Mutating a nanobody against a DUF4913 protein

The target is a DUF4913 domain-containing protein from Streptomycetaceae: MEEVLAVHRLLAQWAGFVAGVEDGYCWCAPEYHNDMACRDGLAEVWSALPAEPAAALRPVLDRWDARFRAATVPWPGHEEDVRWWRGRIPRLLEAEPGEPLSRGWPHGWDMMPFPRPDGVRVER

The starting binder is this nanobody, numbered sequentially along its chain: QVQLQESGGGLVQPGGSLRLSCAASGSTFIPHIMGWYRQPPGKQREWVATILSSGKTFYADSVKGRFAISRDNAKNTVYLQMNDLKPEDTAVYYCNAFRDMRSSWGQGTQVTVSS

All structures and effects on binding described here are computed predictions, with no laboratory measurement behind them.

What happens if we change L to T at position 52, in the binder's CDR2? The mutation is predicted to be advantageous and enters the baseline, our best design so far. L52 rests against target G77, whereas T52 only grazes P76 and G77. However, binder S54 now meets G77, and binder F58 reaches target F114 and P115, so the smaller residue may let its neighbours settle closer.

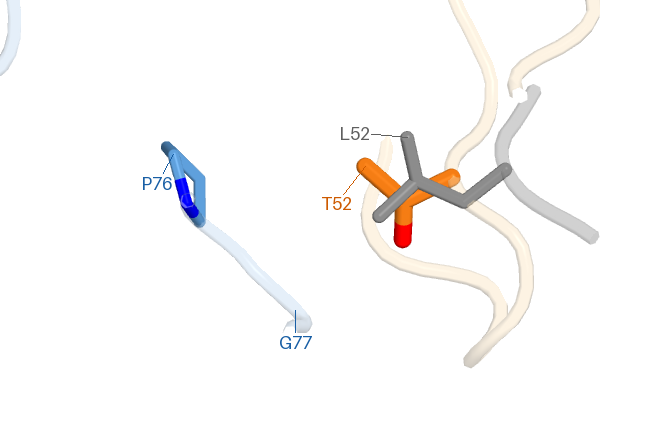
L to T at position 52 near P76 and G77, with the old side chain gray, the new one orange and target residues blue. These views use one predicted model apiece and draw its polar contacts as dashes; the text goes by what most predictions agree on, which may be fewer bonds.

How about T to I at position 50, also in CDR2? This mutant scores far below the baseline. T50 lies against target P113 and hydrogen-bonds to its backbone, but with isoleucine no reliable binding arrangement emerges. The missing hydroxyl is a likely cause.

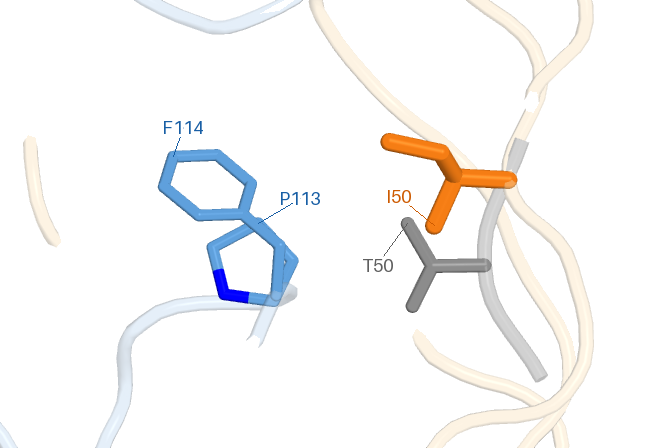
T to I at position 50, near target P113 and F114.

And T to D at position 50? It is predicted to be severely damaging, leaving the binder's placement uncertain. Aspartate is polar, but when charged it cannot donate a hydrogen bond and is costly to bury, which may make it a poor partner for target P113.

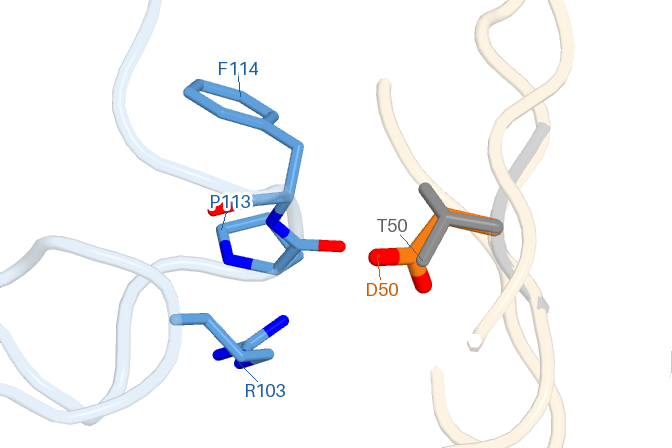
T to D at position 50, overlaid on the earlier pose, with target R103, P113 and F114.

What if we combine F to V at position 58, in CDR2, with F to P at position 98, in CDR3? The pair falls far below the baseline, with no dependable complex. In the baseline, F58 covers target P76, F114 and P115, while F98 meets W75 and P113. Aromatic faces suit such ring-rich surfaces, though we cannot divide the blame between the mutations.

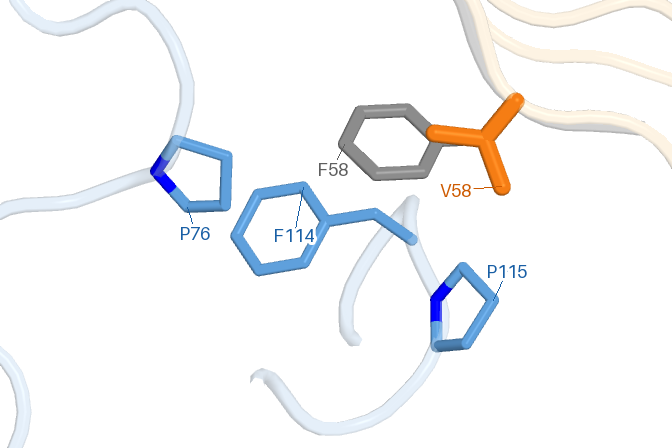
F to V at position 58, overlaid on the earlier pose, with target P76, F114 and P115.

What does F to R at position 98 do on its own? The prediction is heavy damage, and the binder cannot be placed with confidence. A flexible, charged side chain is probably a poor replacement for a nonpolar ring against target W75 and P113.

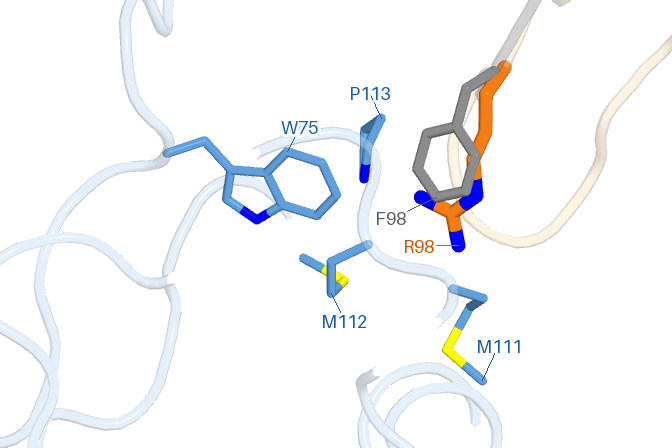
F to R at position 98, overlaid on the earlier pose, with target W75, M111, M112 and P113.

How does F to Y at position 98 fare? It too scores far below the baseline, without a trustworthy binding geometry. Tyrosine adds only a hydroxyl, which suggests that the space by target W75 and P113 has little tolerance for extra length or polarity.

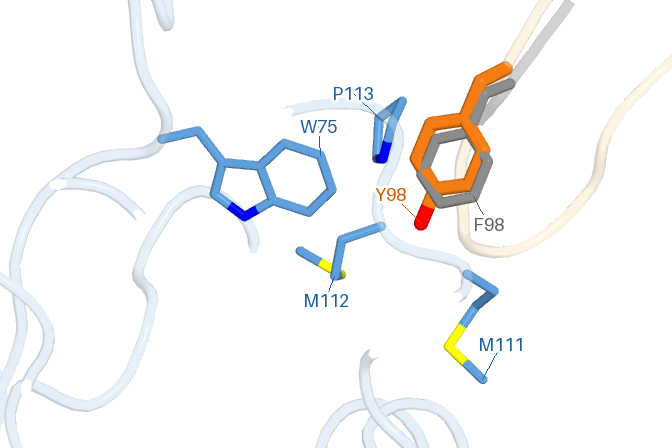
F to Y at position 98, near target W75, M111, M112 and P113.

What would you expect from S to H at position 54, in CDR2, together with M to Y at position 101, in CDR3? The mutant scores below the baseline. S54 touches target G77 and hydrogen-bonds to its backbone, whereas H54 turns to E79 for both interactions. Y101 keeps methionine's contacts with target A29, H33, W75 and M112, adding Y32 and a hydrogen bond to W75. Binder F98 gains target M111 and M112, while binder F58 loses P115. The losses may outweigh the gains, but neither mutation is isolated here.

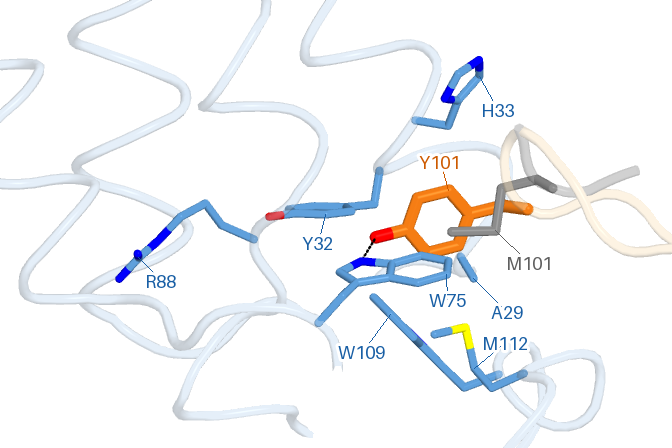
M to Y at position 101, with target residues including A29, Y32, H33, W75 and M112.

And a single change of M to L at position 101? This is predicted to be damaging. Leucine retains target A29, H33 and W75 and picks up P30, but loses M112. Both side chains are hydrophobic, so the difference may lie in methionine's longer, unbranched shape.

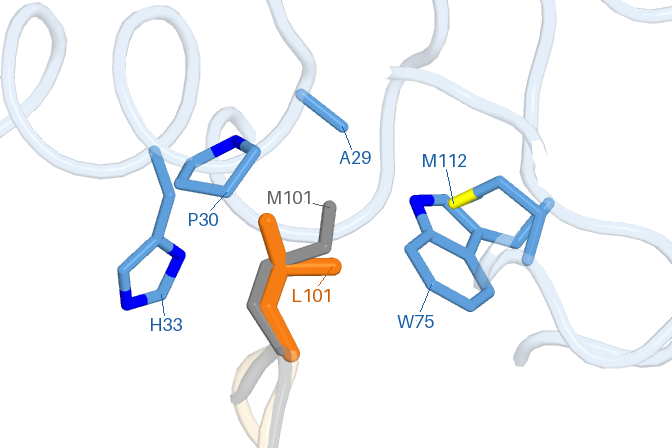
M to L at position 101, near target A29, P30, H33, W75 and M112.

Next door in CDR3, what comes of D to N at position 100? The mutant lands far below the baseline. Either residue sits against target H33, and the only contact lost is between binder S54 and target G77. Aspartate's negative charge may matter beside the histidine, but the contacts alone do not explain so large a drop.

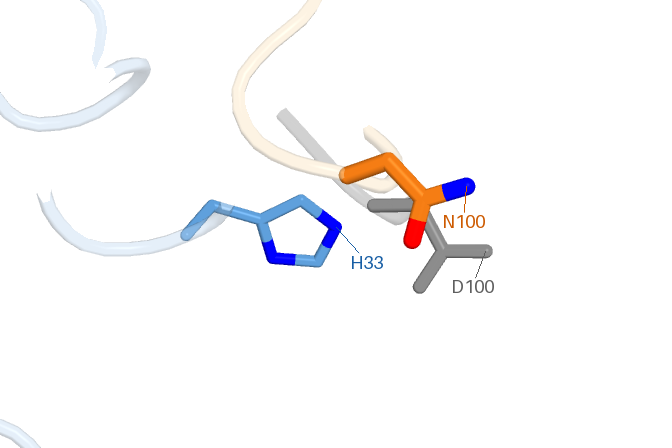
D to N at position 100, beside target H33.

Back in CDR2, how does S to R at position 54 turn out? It is predicted to be very damaging. Arginine reaches target E79 but gives up serine's contact and hydrogen bond with G77. Binder F58 also loses target P115, while binder F98 gains M111. Approaching an opposite charge apparently does not repay leaving the G77 backbone.

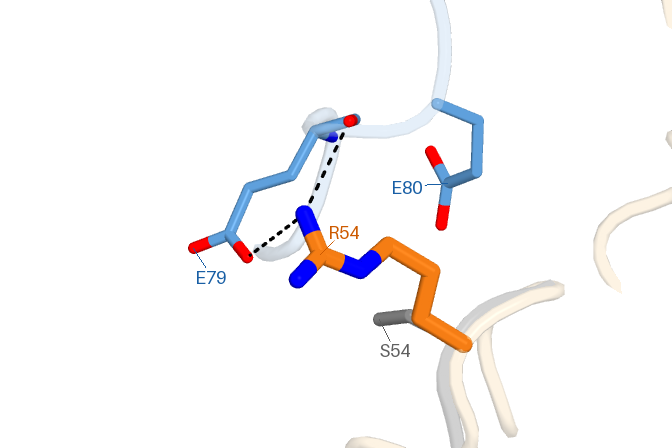
S to R at position 54 near target E79 and E80, with the old binder overlaid on the new pose.

What about D to F at position 100? This one scores far below the baseline, and the complex is too uncertain to read contacts from. Like asparagine, phenylalanine removes the charge beside target H33, which is consistent with a preference for a small acidic residue.

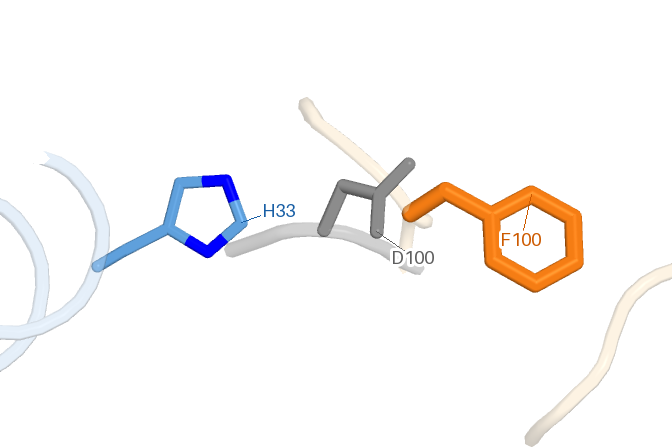
D to F at position 100, overlaid on the earlier pose, with target H33.

Where do we land with F to A at position 58 plus M to Y at position 101? Far below the baseline, with no convincing placement of the binder. Alanine lacks the ring that covers target P76, F114 and P115. Since the earlier mutant carrying Y101 still docks, suspicion falls on losing F58, although that change is not tested alone.

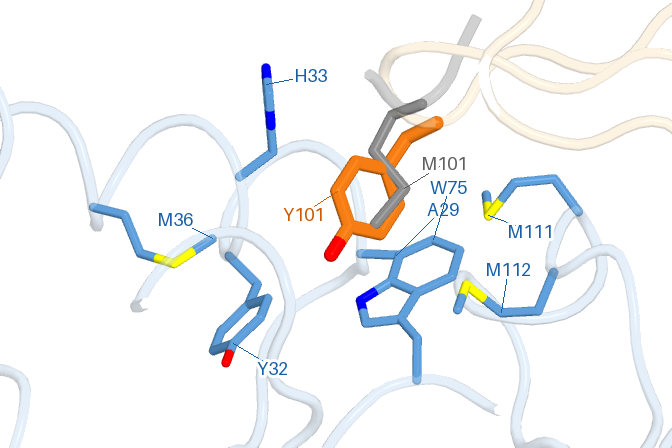
M to Y at position 101, with target residues including A29, H33, M36, W75 and M112.

What follows from S to L at position 54? The mutant scores above the baseline and replaces it. L54 hydrogen-bonds to target G77 backbone to backbone, and lies along G77, H78 and E79. Binder T52 also gains contact with G77 and a hydrogen bond to its backbone. Leucine seems to extend the contact to E79 while preserving the G77 anchor that histidine and arginine lose.

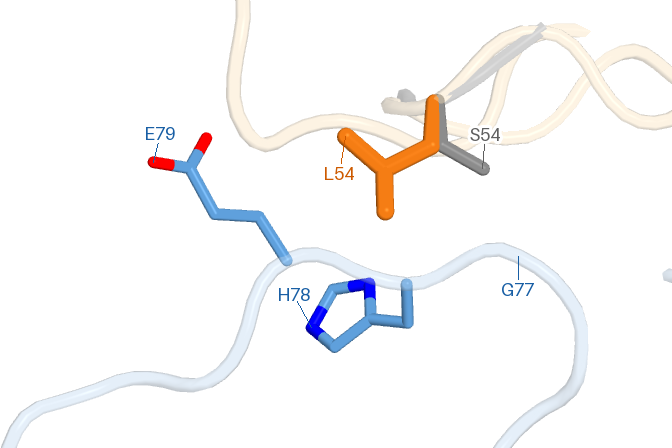
S to L at position 54, near target G77, H78 and E79.

How does this baseline respond to M to I at position 101? The change is predicted to be strongly damaging, and no reliable complex results. Isoleucine branches close to the backbone, so it may be unable to thread among target A29, H33, W75 and M112 as methionine does.

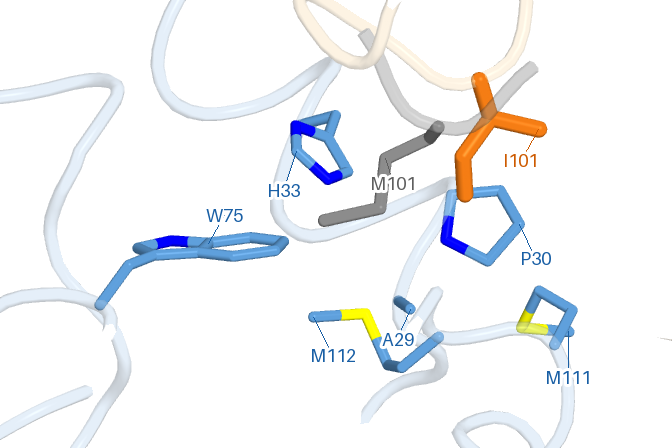
M to I at position 101, near target A29, P30, H33, W75, M111 and M112.

What of L to P at position 54? It scores far below the baseline. Proline still touches target G77 but loses H78, E79 and the backbone hydrogen bond, and binder T52 loses its bond to G77 too. Proline has no backbone NH and restricts loop shape, and either feature could be responsible.

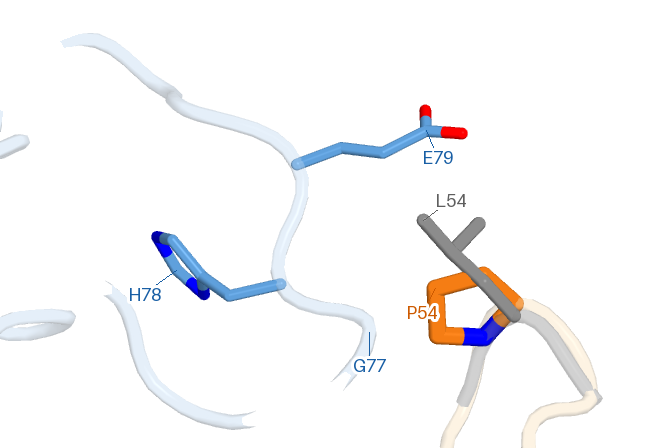
L to P at position 54, near target G77, H78 and E79.

What happens when S to T at position 53, in CDR2, accompanies R to V at position 102, in CDR3? Together they are predicted to be advantageous, and both join the baseline. S53 only brushes target G77, H78 and E79, whereas T53 hydrogen-bonds to the G77 backbone. Neither residue at position 102 makes lasting contact with the target. The new bond is a plausible explanation, but the credit belongs to the pair.

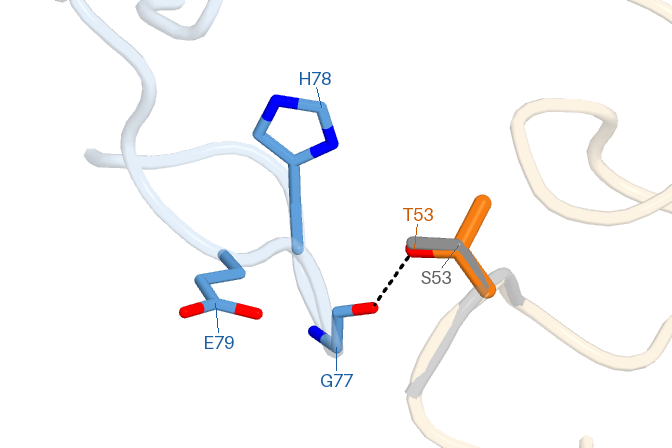
S to T at position 53, near target G77, H78 and E79.

And T to E at position 52? The mutant drops far below the baseline. Glutamate still touches target G77 but lacks threonine's hydrogen bond. Binder T53 and L54 lose their bonds to G77 as well, and binder T50 no longer packs against P113. A longer, charged side chain probably disturbs the seating of the whole loop.

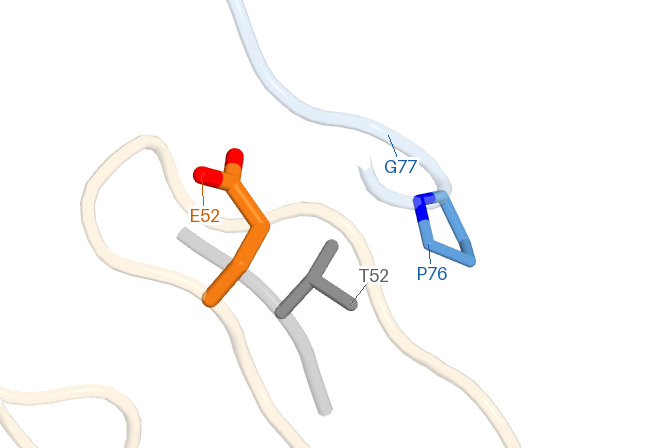
T to E at position 52, near target P76 and G77.

The best design therefore carries L to T at position 52, S to T at position 53, S to L at position 54 and R to V at position 102. It scores far above the start and has a confidently predicted interface: QVQLQESGGGLVQPGGSLRLSCAASGSTFIPHIMGWYRQPPGKQREWVATITTLGKTFYADSVKGRFAISRDNAKNTVYLQMNDLKPEDTAVYYCNAFRDMVSSWGQGTQVTVSS

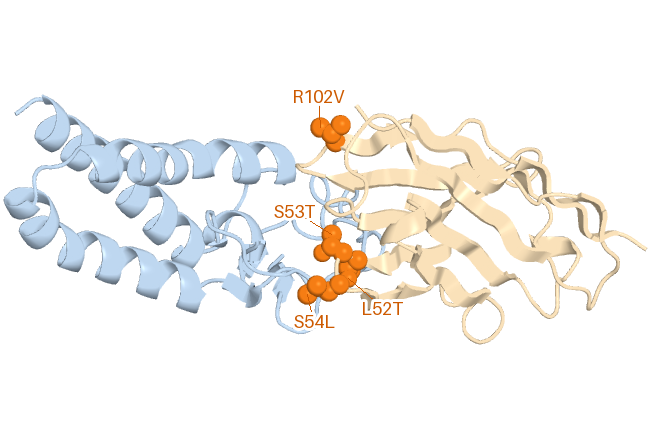
The final complex, with the target pale blue, the binder pale orange and side chains that differ from the start as orange spheres.

So what does this target want from a binder? The predictions favor hydrogen bonds from CDR2 to the target's loop backbone, with T50 holding P113 and T52, T53 and L54 converging on G77. That suggests small hydroxyl-bearing residues at positions 50, 52 and 53, and leucine at 54.

Around those bonds, they favor nonpolar packing: phenylalanine at binder position 58 against target P76, F114 and P115, phenylalanine at 98 against W75 and P113, and flexible methionine at 101 against A29, H33 and M112. Aspartate is preferred at 100, beside target H33. Binder I33 meets target W75, P113 and F114, and binder W47 meets R103 and P115, though neither position is varied here.

The predictions argue against acidic residues at 50 or 52, arginine or proline at 54, and, less certainly, a small residue at 58. Even modest swaps, such as isoleucine at 50, tyrosine at 98, asparagine at 100, and leucine or isoleucine at 101, are expected to weaken binding.